# Nanobody mutations against a Chromobacteriaceae oxidoreductase

The starting design is a 121-residue nanobody (VHH) with no reliably modelled position on its target, an oxidoreductase from Chromobacteriaceae. Structures and effects on binding are all computational calls, drawn from how a structure predictor rates each interface rather than from measurement.

Target sequence: MAMRKALCWLIGLCLSVPALAGGDPVVLTVSGKIGRFTDAKRGVYQFRDSDLGKLKQVSFTTSTSWTPSVRFSGPLVRDILAKVEAKGTMVRVLAINYYRYDISVDELGKQSVVLARRIDNKPFDVAHYGPLWLMYPLQTMPDADKGPPLDAKLVWQVEAMEVM

Starting nanobody: QVQLVESGGGLVQAGGSLRLSCTASGYTISTSRLAWYRQAPGKERELVAAIGIGGSTRYADSVKGRFTISRDNTKNTVSLQMDSLKPEDTAVYYCNAFRVVSGSGTQEMFWGQGTQVTVSS

Computed backbone of the complex, before any changes:
């Protein structure tokens, strides 16, 4: 009640409310064996797109089984795990469509795995594998390491990670 | 080869109901994760509802309590019951299927062509 009246009153001043509320959604929720929380009652750390943008951005250009050669950009997963003080050895990567893949913290770090949030410097939506796509630097990997088993790890439409 | 065909869209007055249906051909949905997305003019496509292989469901906050996703593996269909419709539900609704290719683990995703839902005030 008071919030709706305040929003209606502030919508008379609406330049401040829509710009603050609509432009910066939560895009990634991290849970499990972590030491830092944005919501301690739920046991989670929530990243908005802007929060991911504050981490060091890593870029590389590669083709995938689903795209031609494009430039992927985003933070390293190891930097995300460091931000939340991850204390486990495995990460379950969860997609919007319930697809999931478990990858060790060691592999995510050693392979310099990125959580891509930009393709060719632009955000991408769910119709185009977005908003977050787990991506290995495929252009630097031997052909013998690429193929269907690796493709299974390139989880698109990522919404959550659970540290285990 | 794989096709998803939506039906059941149309024009309805606010407060009304529609039931969308999506039938798969060229493959069997029993091993697929299924979803409905929607896209209003000038907006990005957004998840409306999803249903897992085991029947677990998820809904967008804006439709929770009003929409129900269901699957019928024997009819090779996924459905979306939409009740208490509002003008802001006006969009093209897309059926989506996701599978992991047996043996390889490769992800595949399929989209239907969409069905228009228009909710008049």
């Amino acid at each position: 009640m008071a919030m709706r009246k305040a929003l209606c009153w502030l919508i008379g001043l609406c330049l401040s409310v829509p710009a603050l509320a609509g432009g910066d959604p939560v895009v990634l929720t991290v849970s499990g064996k972590i030491g830092r929380f944005t919501d301690a009652k739920r046991g989670v750390y929530q990243f908005r797109d802007s929060d991911l943008g504050k981490l060091k951005q890593v870029s590389f250009t590669t083709s995938t089984s689903w795209t031609p050669s494009v430039r992927f950009s985003g933070p390293l997963v190891r930097d995300i795990l460091a931000k939340v003080e991850a204390k486990g050895t495995m990460v379950r990567v969860l997609a919007i469509n319930y697809y999931r893949y478990d990858i060790s913290v060691d592999e995510l770090g050693k392979q310099s795995v990125v959580l891509a949030r930009r393709i060719d410097n632009k955000p991408f939506d769910v119709a185009h594998y977005g908003p977050l796509w787990l991506m290995y630097p495929l252009q630097t990997m031997p052909d013998a390491d690429k193929g269907p088993p690796l493709d299974a790890k390139l989880v698109w439409q990522v919404e959550a990670m659970e540290v285990m | 080869q794989v096709q998803l065909v939506e039906s059941g869209g149309g024009l309805v007055q606010a407060g009304g109901s529609l039931r969308l249906s999506c039938t798969a051909s060229g493959y069997t949905i029993s091993t697929s994760r299924l979803a409905w997305y929607r896209q209003a003019p000038g907006k990005e496509r957004e998840l409306v509802a999803a249903i897992g292989i085991g029947g677990s469901t998820r809904y967008a906050d804006s439709v929770k309590g009003r929409f129900t996703i269901s699957r019928d593996n024997t009819k090779n269909t996924v459905s979306l019951q939409m009740d208490s419709l509002k003008p802001e539900d006006t969009a093209v609704y897309y059926c989506n299927a996701f599978r992991v290719v047996s043996g390889s683990g490769t992800q595949e995703m399929f989209w239907g062509q969409g069905t228009q839902v228009t909710v008049s005030s």

Numbering is sequential along each chain and follows no antibody scheme. Each round mutates the parent, meaning the best design so far, and is judged against it.

## Round 1: R58N, G105A

R58N in CDR2 and G105A in CDR3 are together predicted to impair binding. They remove a positive charge and restrict a flexible loop position, but neither design docks reliably enough for contacts to explain the result.

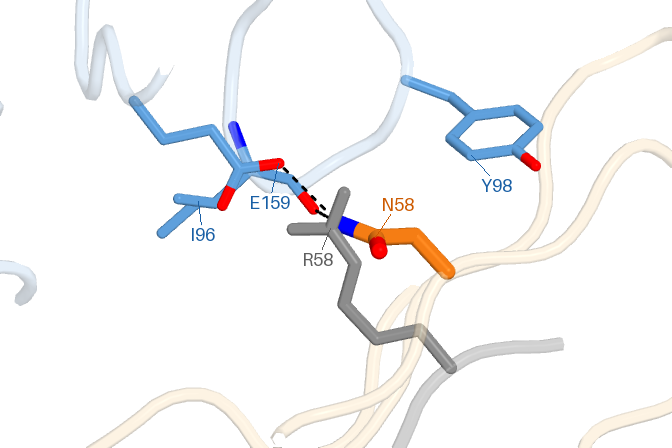
R58N with target Ile96, Tyr98 and Glu159, showing the old side chain in gray, the new one in orange and target residues in blue. Throughout, dashed lines are the polar contacts of just the one model drawn; a bond that most other predictions lack is treated as absent in the text.

## Round 2: F98L

With F98L in CDR3, the nanobody is predicted to bind more weakly. Leucine stays hydrophobic but lacks the aromatic ring, so the ring may matter, although the placement is too uncertain to show how.

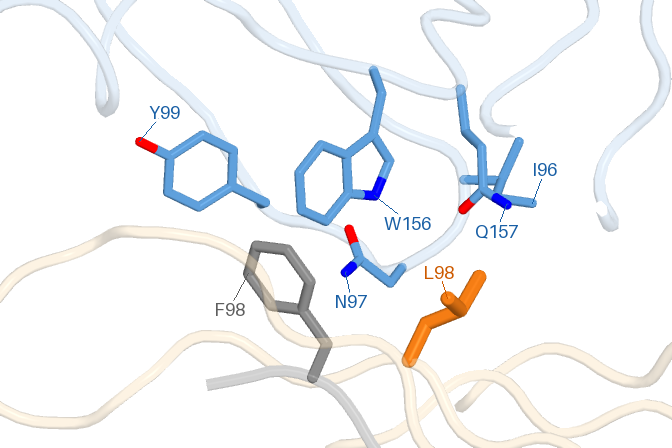
F98L with target Asn97, Tyr99 and Trp156.

## Round 3: Q107P, M109V

The CDR3 pair Q107P and M109V is predicted to diminish binding. Proline and branched valine both limit backbone freedom, which may not suit this loop, but there is no dependable pose to check.

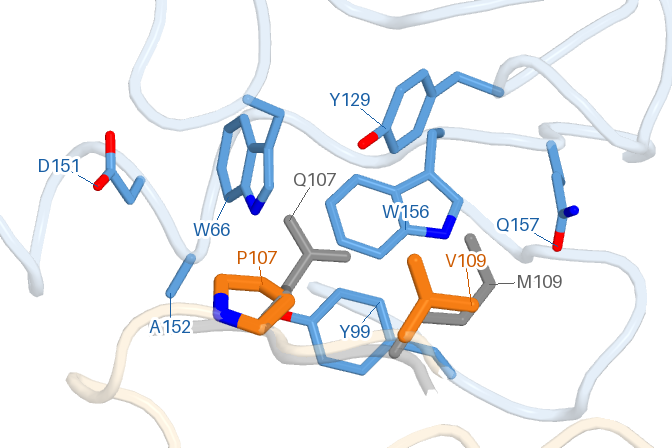
Q107P and M109V with target Trp66, Tyr99, Tyr129 and Trp156.

## Round 4: Q107Y

Q107Y puts a bulky ring in place of a flexible CDR3 amide, and the modelled interface deteriorates. Docking remains unresolved, leaving the cause open.

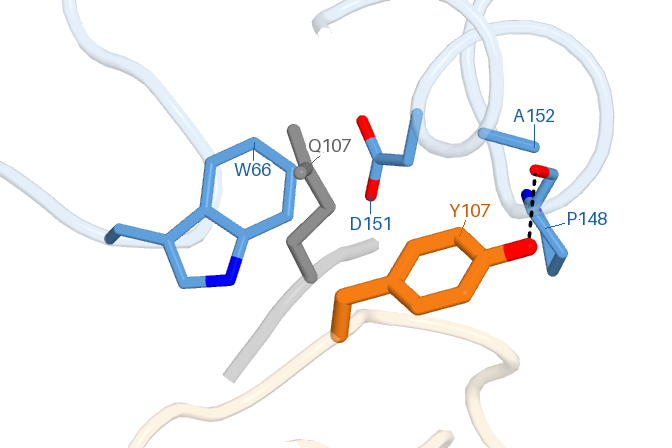
Q107Y with target Trp66, Pro148, Asp151 and Ala152, the old binder overlaid on the new pose.

## Round 5: T57A, M109Q

T57A and M109Q leave predicted binding about the same. CDR2 loses a hydroxyl and CDR3 becomes more polar, yet the nanobody finds no definite site, and neither mutation is kept.

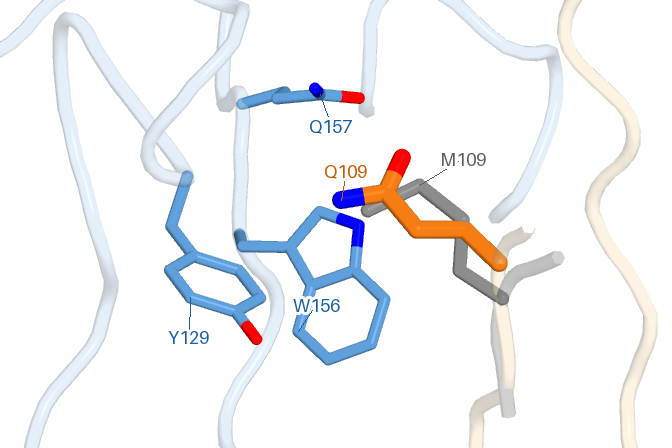
M109Q with target Tyr129, Trp156 and Gln157.

## Round 6: S56L

S56L makes no appreciable difference to predicted binding. Extra hydrophobic bulk at this CDR2 position does not settle the pose, and the parent stays.

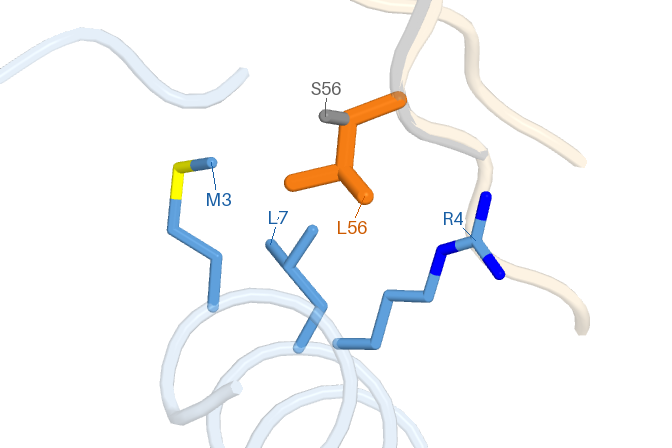
S56L with target Met3, Arg4 and Leu7, the old binder overlaid on the new pose.

## Round 7: R58F

R58F is predicted to impair binding. An uncharged aromatic ring appears a poor substitute for this CDR2 arginine, though no trustworthy contacts show why.

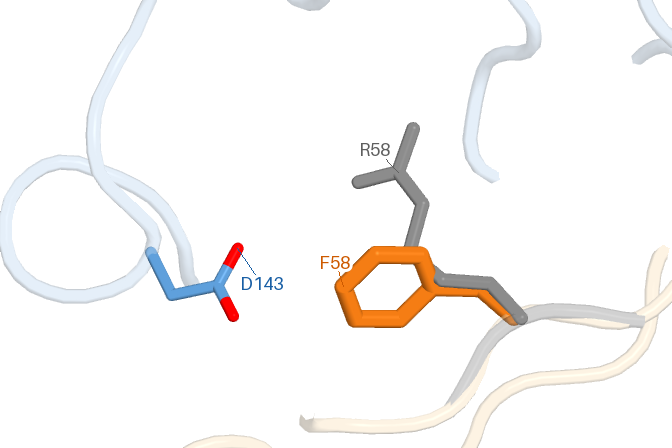
R58F with target Asp143, the old binder overlaid on the new pose.

## Round 8: I51F, F98L, S104M

With I51F in CDR2 and F98L and S104M in CDR3, the modelled interface deteriorates. F98L is unfavorable alone and may contribute, but the pose is uncertain and the effects of the two enlarged side chains cannot be separated.

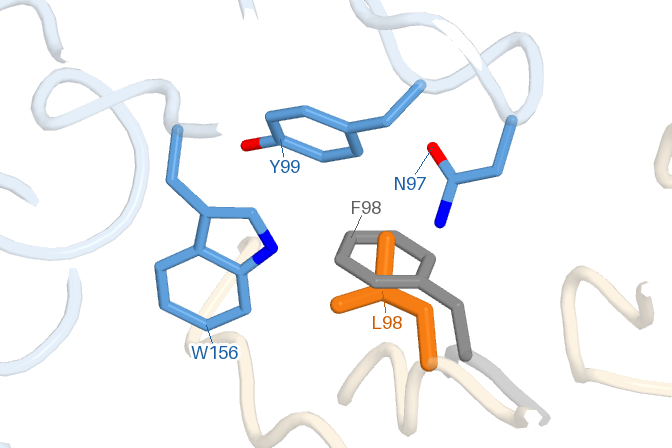
F98L with target Asn97, Tyr99 and Trp156.

## Round 9: G52R, S56A, G105L

The variant carrying G52R, S56A and G105L is predicted to bind more weakly. Replacing glycines with large residues could crowd or stiffen CDR2 and CDR3, a guess that the ill-defined docking cannot confirm.

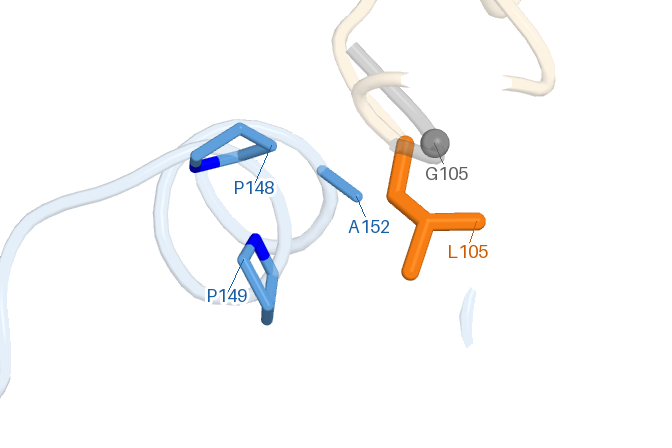
G105L with target Pro148, Pro149 and Ala152.

## Round 10: R58P, S104G

Combining R58P with S104G is predicted to diminish binding. Proline removes a charge and a backbone NH from CDR2, while glycine loosens CDR3. No reliable contacts emerge, and the starting design remains the parent.

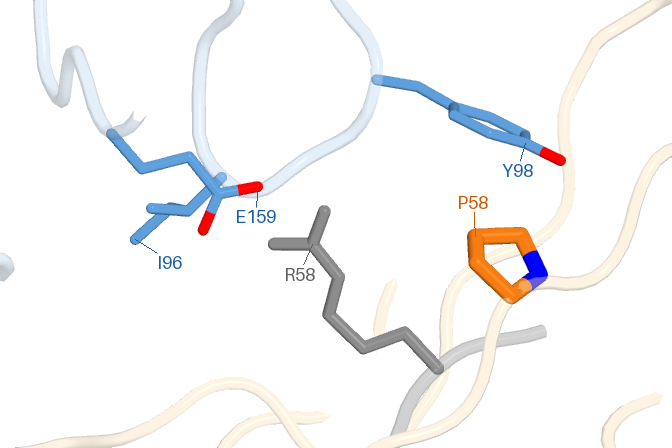
R58P with target Ile96, Tyr98 and Glu159.

## Round 11: T31S, R33I, R58K

T31S and R33I in CDR1, with R58K in CDR2, are predicted to boost binding greatly. The nanobody now takes a defined pose, and this variant becomes the parent.

Binder Ile33 rests against target Asn97, Tyr98 and Tyr99, a largely aromatic patch that plausibly suits a compact hydrophobic residue better than arginine. Binder Lys58 forms a salt bridge with target Glu159 and a hydrogen bond to the backbone of Ile96. It also lies against target Tyr98 and hydrogen-bonds to it through its own backbone. Binder Ser31 makes no lasting contact. The contacts point to positions 33 and 58, but this round cannot divide the credit.

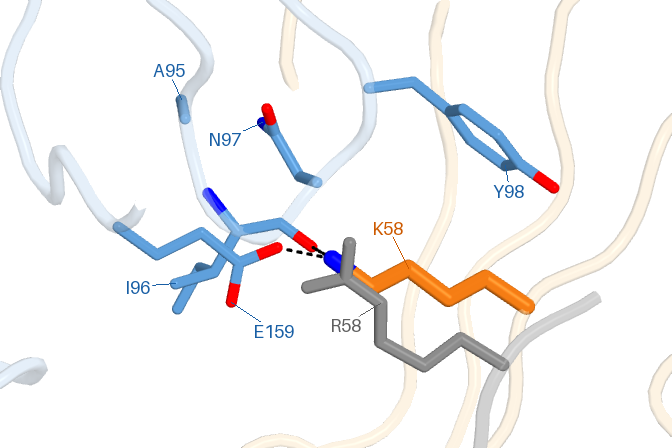
R58K with target Ile96, Asn97, Tyr98 and Glu159.

## Round 12: I33P, T57A

With I33P and T57A, the modelled interface deteriorates sharply. Where binder Ile33 packs against target Asn97, Tyr98 and Tyr99, proline only grazes Asn97 and Tyr99. Binder position 57 loses its backbone hydrogen bond to target Tyr98 and keeps only a faint contact.

In the framework, Trp111 leaves target Val126, Arg45 meets it, and Tyr37 gains a hydrogen bond to target Gln157. This suggests that the nanobody shifts on the target, and either mutation could be responsible.

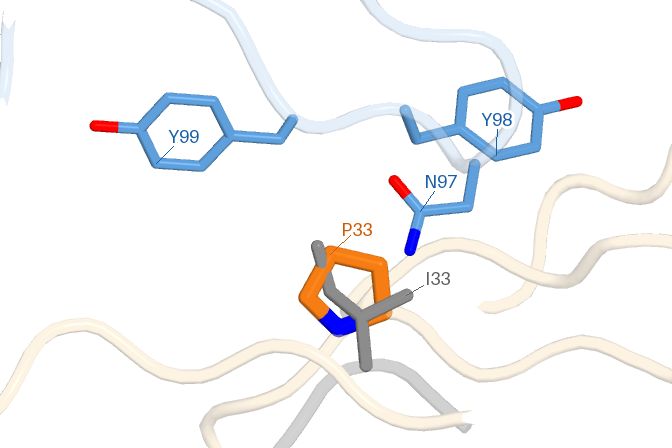
I33P with target Asn97, Tyr98 and Tyr99.

## Round 13: S104D

S104D in CDR3 is predicted to impair binding. Serine and aspartate both sit against target Pro148, while binder Trp111 loses its contact with target Val126. Proline offers a carboxylate no charged partner or hydrogen-bond donor, so the cost may come from placing a charge against a nonpolar ring.

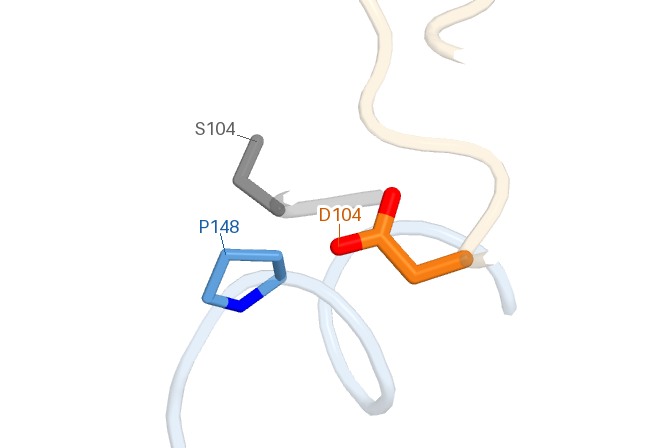
S104D with target Pro148, the old binder overlaid on the new pose.

## Round 14: I53T, M109Q

I53T in CDR2 and M109Q in CDR3 are predicted to improve binding, and both are carried forward. Binder position 53 has no persistent target contact before or after. Binder Met109 touches target Tyr129 and Trp156, whereas glutamine here keeps only Trp156. Both mutations make the loops more polar, but the contacts do not explain the gain, and neither is tested alone.

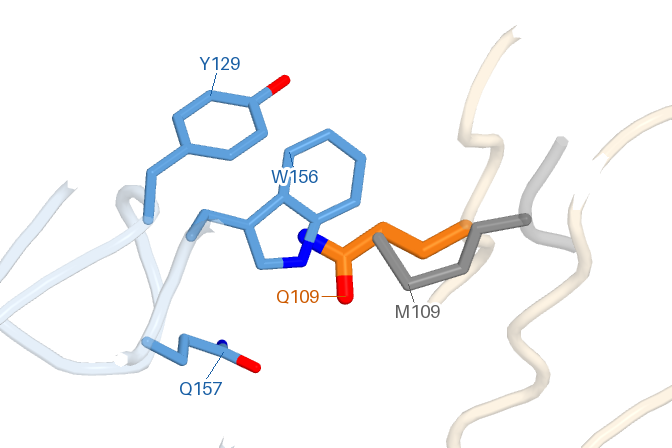
M109Q with target Tyr129, Trp156 and Gln157.

## Round 15: V101Y

With V101Y in CDR3, the nanobody is predicted to bind more tightly and becomes the new parent. Valine has no steady hold on the target, while tyrosine reaches the helical target residues Pro148, Pro149 and Ala152. Aromatic rings pack well against proline, which probably contributes to the gain.

Other contacts adjust. Binder Gln107 trades packing against target Tyr99 for a hydrogen bond to it and also meets Ala152, while binder Ala50 reaches target Asn97. Binder Ser104 leaves target Pro148, and binder Thr57 loses its backbone hydrogen bond to target Tyr98, so that bond seems dispensable.

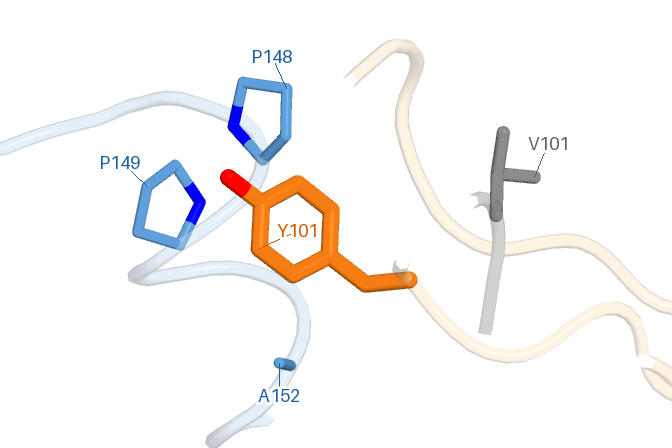
V101Y with target Pro148, Pro149 and Ala152.

## Round 16: V100Y, Y101Q

V100Y and Y101Q, which move the tyrosine one place along CDR3, are predicted to diminish binding. Binder Tyr100 lies against target Tyr99, as valine does, but Gln101 gives up the packing with target Pro148, Pro149 and Ala152.

Binder Thr106 moves from target Pro148 to Trp66 and Asp151. Binder Gln107 exchanges its contacts with target Tyr99 and Ala152 for a hydrogen bond to the Leu154 backbone. Losing the ring at 101 is a likely cause given round 15, though added bulk at 100 may also count.

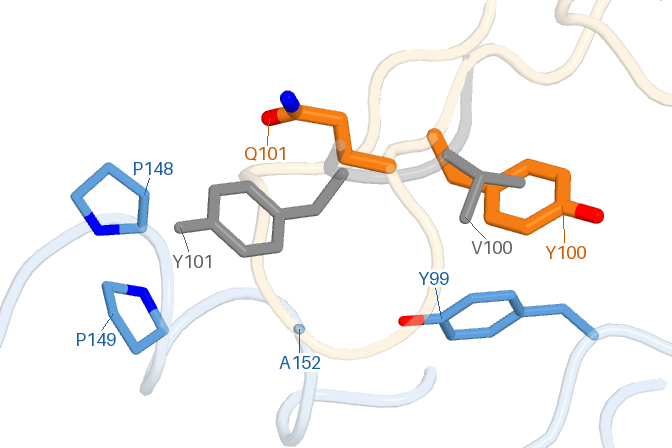
Y101Q and V100Y with target Tyr99, Pro148, Pro149 and Ala152.

## Round 17: K58R

K58R restores the original CDR2 arginine, and the modelled interface deteriorates. Arginine still lies against target Tyr98 but loses both the salt bridge to Glu159 and the hydrogen bond to the Ile96 backbone. New packing between binder Thr106 and target Asp151 does not compensate. Since both residues are positive, fit probably matters: lysine's small ammonium group may suit a site that the broad guanidinium cannot use.

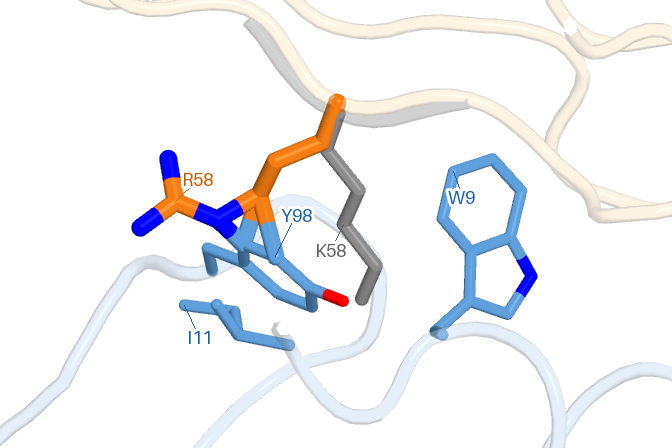
K58R with target Trp9, Ile11 and Tyr98, the old binder overlaid on the new pose.

## The resulting design

The best design comes from round 15 and carries T31S, R33I, I53T, R58K, V101Y and M109Q. It has a confidently modelled interface and is predicted to bind far more tightly than the start.

Final nanobody: QVQLVESGGGLVQAGGSLRLSCTASGYTISSSILAWYRQAPGKERELVAAIGTGGSTKYADSVKGRFTISRDNTKNTVSLQMDSLKPEDTAVYYCNAFRVYSGSGTQEQFWGQGTQVTVSS

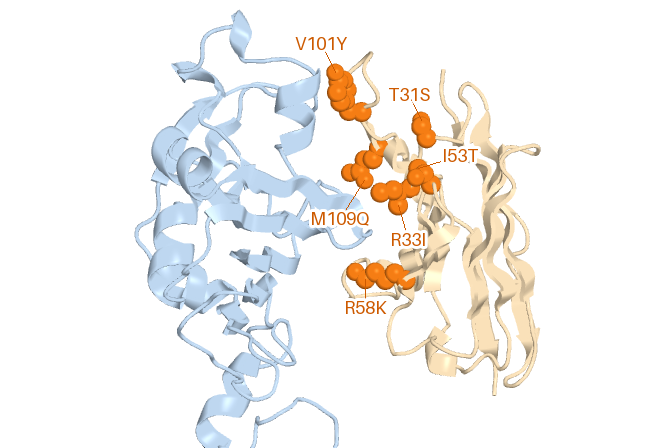
The whole final complex, with the target in pale blue, the binder in pale orange and side chains that differ from the start as orange spheres.

## What this target wants from a binder

At the target's Ile96 to Tyr99 stretch, the predictions favor a compact hydrophobic residue such as isoleucine at binder position 33, and lysine at 58, which also pairs with target Glu159. At the helical patch of target Pro148, Pro149 and Ala152, they favor an aromatic ring, here tyrosine, at binder position 101. Single mutations support the choices at 58 and 101, while 33 changes only alongside others.

CDR3 also covers the target's aromatic residues. Binder Phe98 meets target Tyr99 and Trp156, binder Val100 meets Tyr99, and binder Gln109 touches both Tyr129 and Trp156 in the final model. Binder Thr106 hydrogen-bonds to target Asp151, and binder Gln107 to target Trp66, Tyr99 and the Asp151 backbone. Framework residues Tyr37, Arg45 and Trp111 gather around target Val126.

The predictions disfavor arginine or phenylalanine at binder position 58, leucine at 98, aspartate at 104 and tyrosine at 107. Proline at 33, 58 or 107 also appears only in variants with weaker predicted binding, though always beside another mutation.